The surface covered by the binder is a mixed patch of helix, strand and loop on a putative pterin-4-alpha-carbinolamine dehydratase from Actinomycetota. Hydrophobic side chains lie beside acidic ones, and a 92-residue minibinder lays two helices across them. All structures and effects described here are computed, not measured, and come from comparing predicted complexes.

Target sequence: MADLIDGGRLAAWTAGRAWAQREGGLEREWTFPDFAAALEFVNAVGGLAEAQGHHPDIHLHDWNRVGLRLRTHSAGGITDHDLELAERVDELQDRPDGAG

Starting binder sequence: MAKKKSRERRSKALYRIWAAIIEDHVREYKRKPDLGYLDRLEKPLDYLKKVGKRRMNDEFFKEFEKEVKKVKDFVKKEKKKLKKKKKKKKSS

At the outset, the binder's first helix sets W18 against target L39, and I21 and H25 against target L60. Its second helix covers target F35, A36, L39, E40 and W63. Every substitution is in the binder, and each design is made from and compared with the reference, the best design up to that point.

## Design 1: R40M

R40M is predicted to destabilize the complex. Binder R40, in the second helix, only grazes target D62 and W63, yet with methionine the binder can no longer be placed reliably. A positive charge near the acidic D62 may be useful, though such light contact does not fully explain the result.

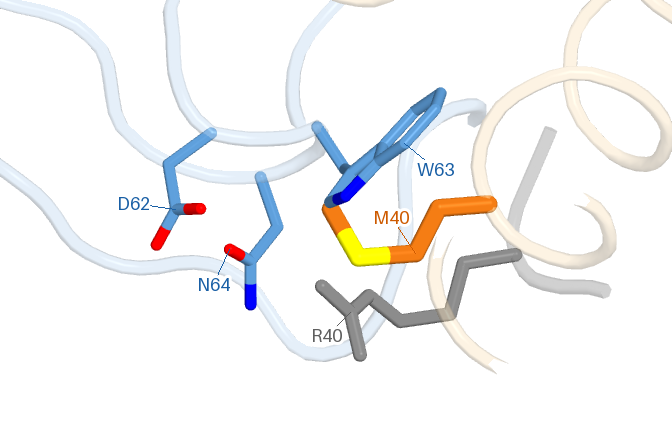
R40M laid onto the reference pose near target D62, W63 and N64, with the old side chain gray, the new one orange and target residues blue. Throughout, dashed lines are the polar contacts of just the one model drawn; some don't hold up in repeat predictions, and the text doesn't count them.

## Design 2: R10A, R40N, Y47H, L48A

Together, R10A, R40N, Y47H and L48A are expected to reduce affinity. In the reference, both arginines sit at the fringe of the interface. Binder Y47 lies against target A36, L39 and E40, hydrogen-bonding to the last, and binder L48 covers target F35 and L39. The variant has no dependable binding mode, and the loss cannot be assigned to any one substitution.

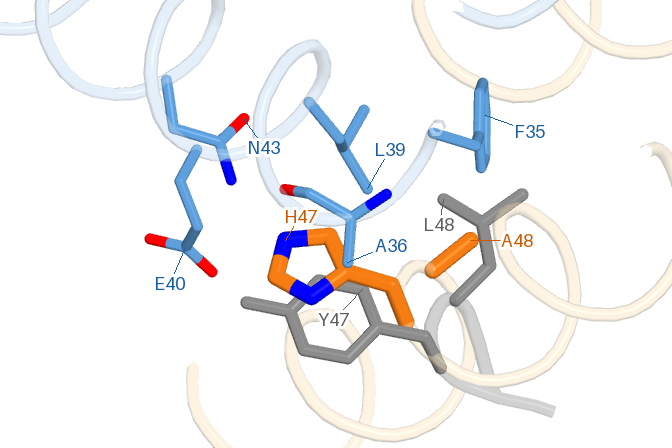
Y47H and L48A laid onto the reference pose, with target F35, A36, L39, E40 and N43.

## Design 3: W18I, Y37F, R40A, L48W

The combination of W18I, Y37F, R40A and L48W is also predicted to destabilize the complex. It shrinks one binder side chain touching target L39, enlarges another, and removes a hydroxyl and a charge beside target W63. The binder's placement again becomes uncertain. Altered packing could be responsible, but so could the loss of R40, which all the variants so far share.

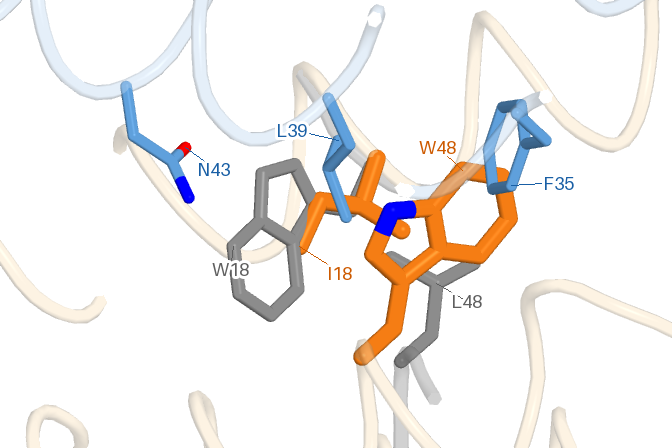
L48W and W18I laid onto the reference pose, with target F35, L39 and N43.

## Design 4: H25F

H25F is expected to enhance affinity greatly. Binder H25, in the first helix, lies along target L60, H61, D62 and W63 and hydrogen-bonds to the W63 backbone. Phenylalanine gives up that bond and packs against target F35 and W63. Farther along the helix, binder A13 now reaches target E50, and binder L14 meets target N43.

A nonpolar ring between aromatic neighbors appears to be worth more here than the hydrogen bond, which must compete with water. This design becomes the reference.

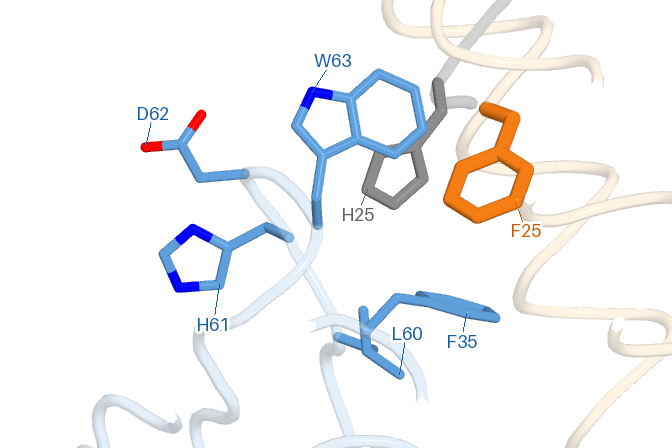
H25F with target F35, L60, H61, D62 and W63.

## Design 5: L14F

With L14F, affinity is expected to fall. Leucine and phenylalanine at this first-helix position both rest on target N43, so the larger ring finds no new partner. A polar amide may offer little reward for added hydrophobic bulk, but the contacts show no clear cause. L14 stays.

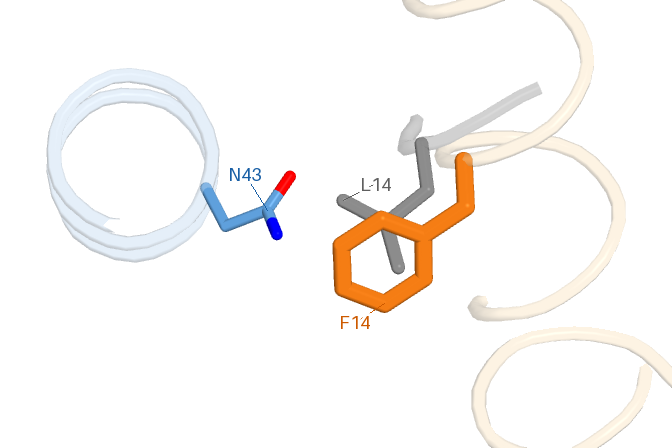
L14F beside target N43.

## Design 6: W18Y

W18Y is predicted to stabilize the complex. In the current reference, binder W18 packs against target L39 and N43 and hydrogen-bonds to N43. Tyrosine keeps the L39 contact and the hydrogen bond with a smaller ring. Binder V51 now meets target L39, and binder R55 trades its salt bridge with target E40 for packing against N43, while binder L14 loses touch with N43.

The slimmer side chain may let the second helix settle more closely on the target. Y18 is carried into the new reference.

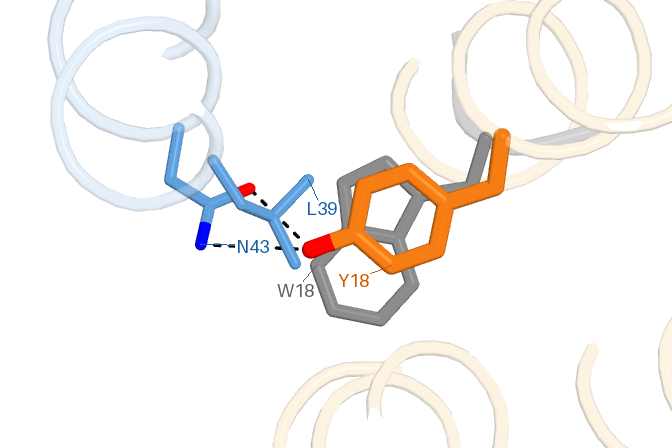
W18Y with target L39 and N43.

## Design 7: P44E

A large predicted destabilization follows from P44E. Binder P44, in the second helix, fits against target F35 and W63, whereas glutamate makes no lasting contact. The whole binder shifts, and its I17 leaves target I58. Burying a carboxylate against aromatic rings is costly, which probably explains why this site does not accept it.

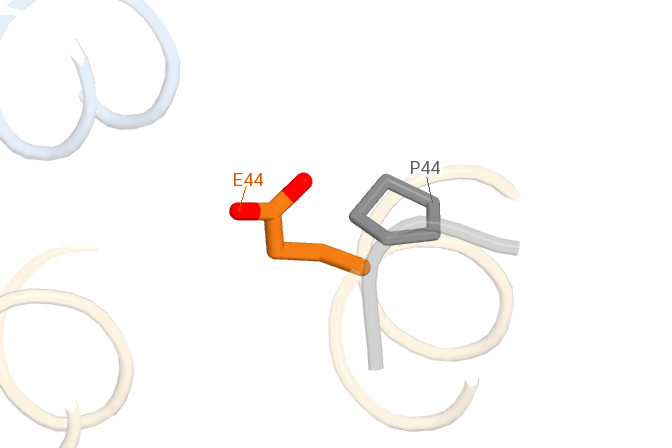
P44E, with the old binder laid onto the new pose and no target residue close enough to be drawn.

## Design 8: R9I, F25M, Y37W, R40K

Combining R9I, F25M, Y37W and R40K is expected to reduce affinity sharply. Each new side chain keeps its predecessor's partners: binder position 9 skims target E50, position 25 touches target F35 and W63, and positions 37 and 40 lean on W63. The contacts therefore do not explain the loss. Flexible methionine may fit the aromatic pair less well than phenylalanine, but this design does not isolate that change.

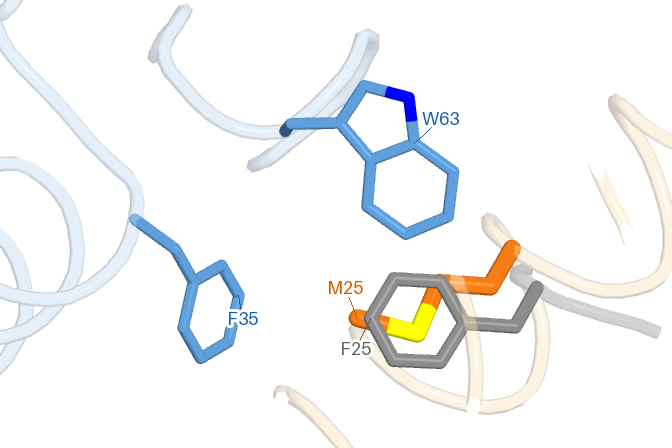
F25M with target F35 and W63.

## Design 9: Y37H, P44I, Y47H, R55L

Y37H, P44I, Y47H and R55L, all in the second helix, are together predicted to destabilize the complex strongly. Binder I44 still touches target F35 and W63, but H37 and the unchanged L41 both lose W63. Binder H47 keeps target F35 and A36 without reaching L39, and L55 only brushes target N43.

Binder F25 gains target L60, while binder E28 comes close to the like charge of target D62. Thinner packing around W63 and this repulsion may both contribute.

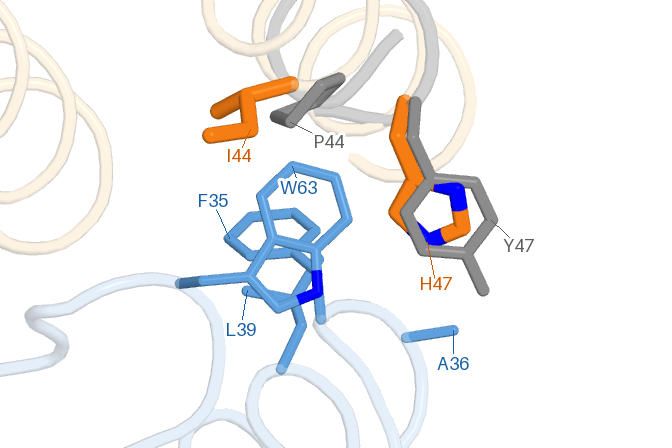
Y47H and P44I with target F35, A36, L39 and W63.

## Design 10: L41H

L41H is expected to reduce affinity. Histidine touches target W63 as leucine does, but its neighbors suffer: binder F25 loses target F35 and W63, and binder Y37 also loses W63. A new contact between binder D24 and target H59 does not make up the difference. Leucine seems to support a nonpolar cluster around W63 that a polar ring disturbs.

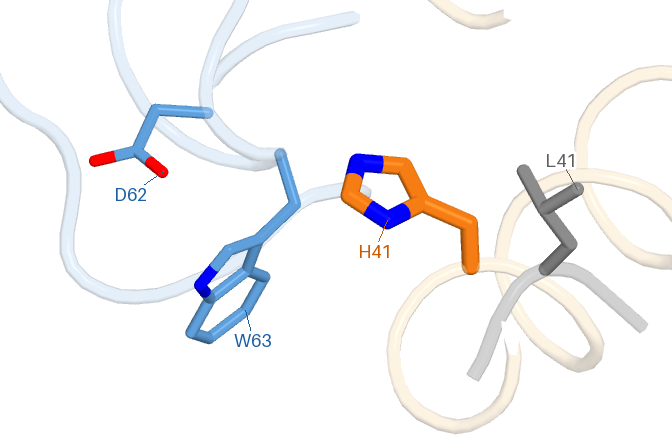
L41H with target D62 and W63.

## Design 11: R9Y, R10Y, L48K, V51I

The set R9Y, R10Y, L48K and V51I is predicted to destabilize the complex severely. In the reference, both arginines just reach target E50, binder L48 covers target F35 and L39, and binder V51 adjoins L39. No reliable placement emerges for the variant. Lysine on that hydrophobic patch is a plausible cause, although the other substitutions cannot be excluded.

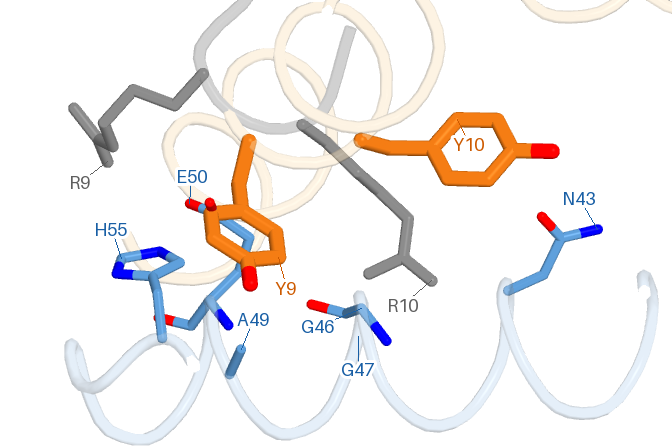
R10Y and R9Y laid onto the reference pose, with target N43, G46, G47, A49, E50 and H55.

## Design 12: R10I, I17T, Y47L, L48M

Lower affinity is expected from R10I, I17T, Y47L and L48M together. Binder L47 and M48 preserve the contacts around target F35 and L39. Binder I10 packs against target E50, which also gains a salt bridge from binder R9. However, where binder I17 rests on target I58, threonine only grazes target V42. This smaller, more polar side chain may cost more than the gains at E50 return.

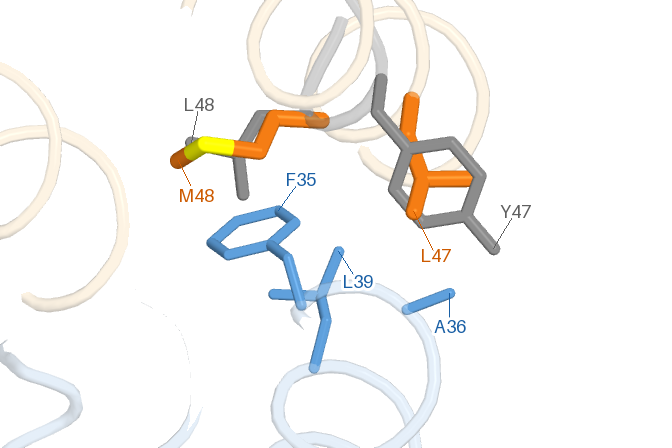
Y47L and L48M with target F35, A36 and L39.

## Design 13: Y47H

On its own, Y47H leaves predicted affinity essentially unchanged. Binder Y47 spans target F35, A36 and L39, and histidine retains F35 and A36. The lost L39 contact may be dispensable because binder Y18, L48 and V51 also cover that residue. Y47H alone is thus unlikely to account for the outcome of design 9. The reference keeps its tyrosine.

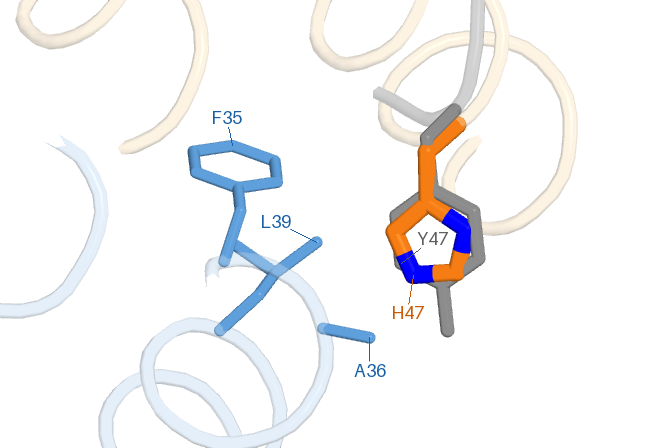
Y47H with target F35, A36 and L39.

## Design 14: R10Y, A13L, E42D, Y47H

Jointly, R10Y, A13L, E42D and Y47H are predicted to stabilize the complex. Where binder R10 merely skims target E50, tyrosine lies over target G46, G47 and E50 and hydrogen-bonds to the backbone of target N43. Binder L13 extends alanine's contact with E50 to target G46 and H55. Binder H47 behaves as in design 13, and neither acid at binder position 42 holds a contact.

Nearby, binder R9 forms a salt bridge with target E50, binder I17 moves from target I58 to V42, and binder I21 gains target F35, while binder R55 leaves N43. Glycines expose a flat stretch of helix on which larger side chains can lie, so Y10 and L13 are the likeliest contributors, though neither is tested alone. All four substitutions enter the reference.

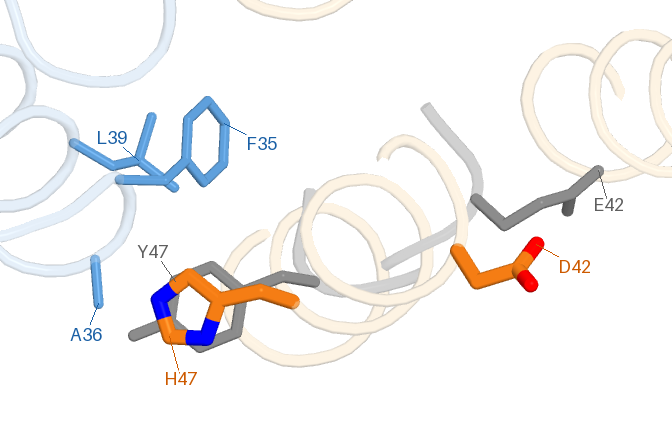
Y47H and E42D, with target F35, A36 and L39.

## Design 15: Y37H

Y37H is expected to reduce affinity. Histidine remains against target W63, and binder I17 and R55 even regain target I58 and N43, respectively. The contacts give no clear reason for the decline, though a smaller, more polar ring may cover the tryptophan less effectively. Y37 is retained.

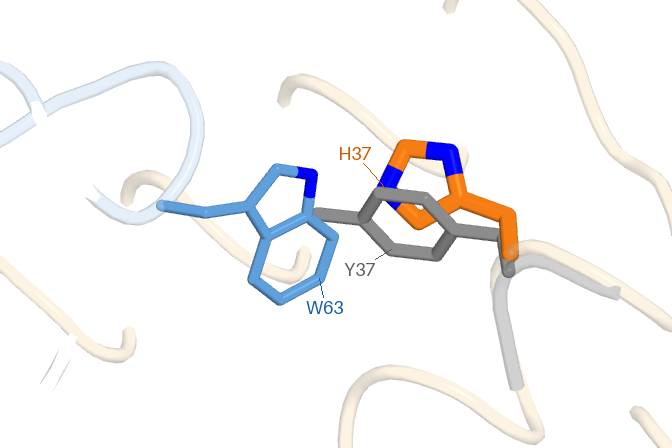
Y37H beside target W63.

## Design 16: K12R

K12R is predicted neither to stabilize nor to destabilize the complex appreciably. At this first-helix position, neither lysine nor arginine holds a contact with the target, and the charge is conserved. The reference keeps K12.

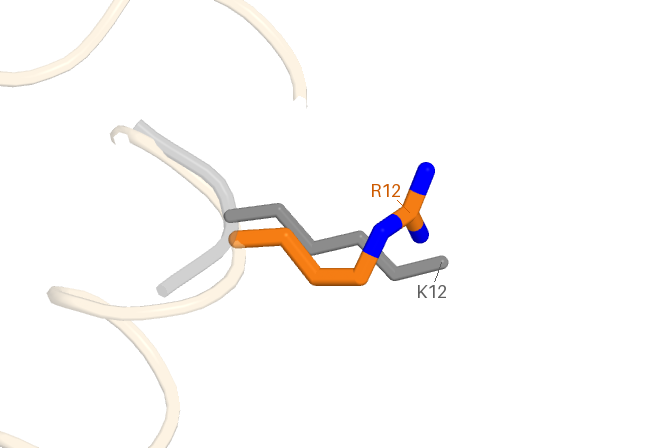
K12R, with no target residue close enough to be drawn.

## The resulting complex

Design 14 is the best overall. It carries R10Y, A13L, W18Y, H25F, E42D and Y47H, has a confidently modelled interface, and is expected to bind far more tightly than the starting design.

Final binder sequence: MAKKKSRERYSKLLYRIYAAIIEDFVREYKRKPDLGYLDRLDKPLDHLKKVGKRRMNDEFFKEFEKEVKKVKDFVKKEKKKLKKKKKKKKSS

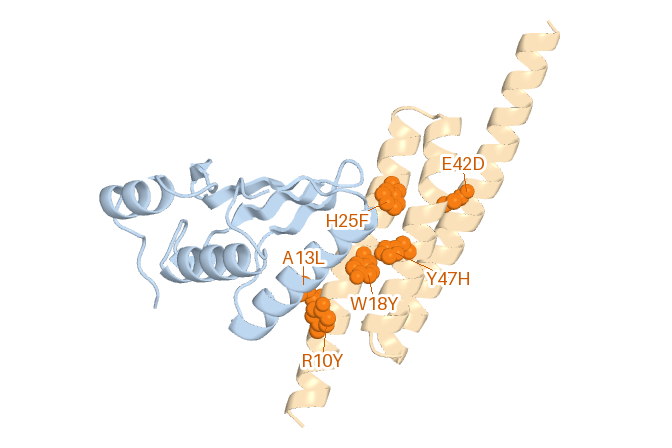
The whole final complex, with the target pale blue, the binder pale orange and side chains that differ from the start as orange spheres.

## What the target favors

The predictions favor a nonpolar cluster around target F35 and W63, built from binder I21, F25, Y37, L41 and P44, with R40 alongside. Phenylalanine at binder position 25 gives the largest gain from a single substitution. Target L39 is best covered by binder L48, V51 and Y18, whose modest ring also hydrogen-bonds to target N43. Binder position 47 accepts either tyrosine or histidine.

Over the target's G46 and G47, the favored design places a flat aromatic at binder position 10 and a leucine at 13, with I17 on target V42. Its positive charges lie at the rim, where binder R9 pairs with target E50 and binder R54 and R55 pair with target E40.

The predictions argue against glutamate at binder position 44, histidine at 25, 37 or 41, phenylalanine at 14 and, more tentatively, an uncharged residue at 40. Above all, they favor keeping charged side chains out of the packing around target F35 and W63.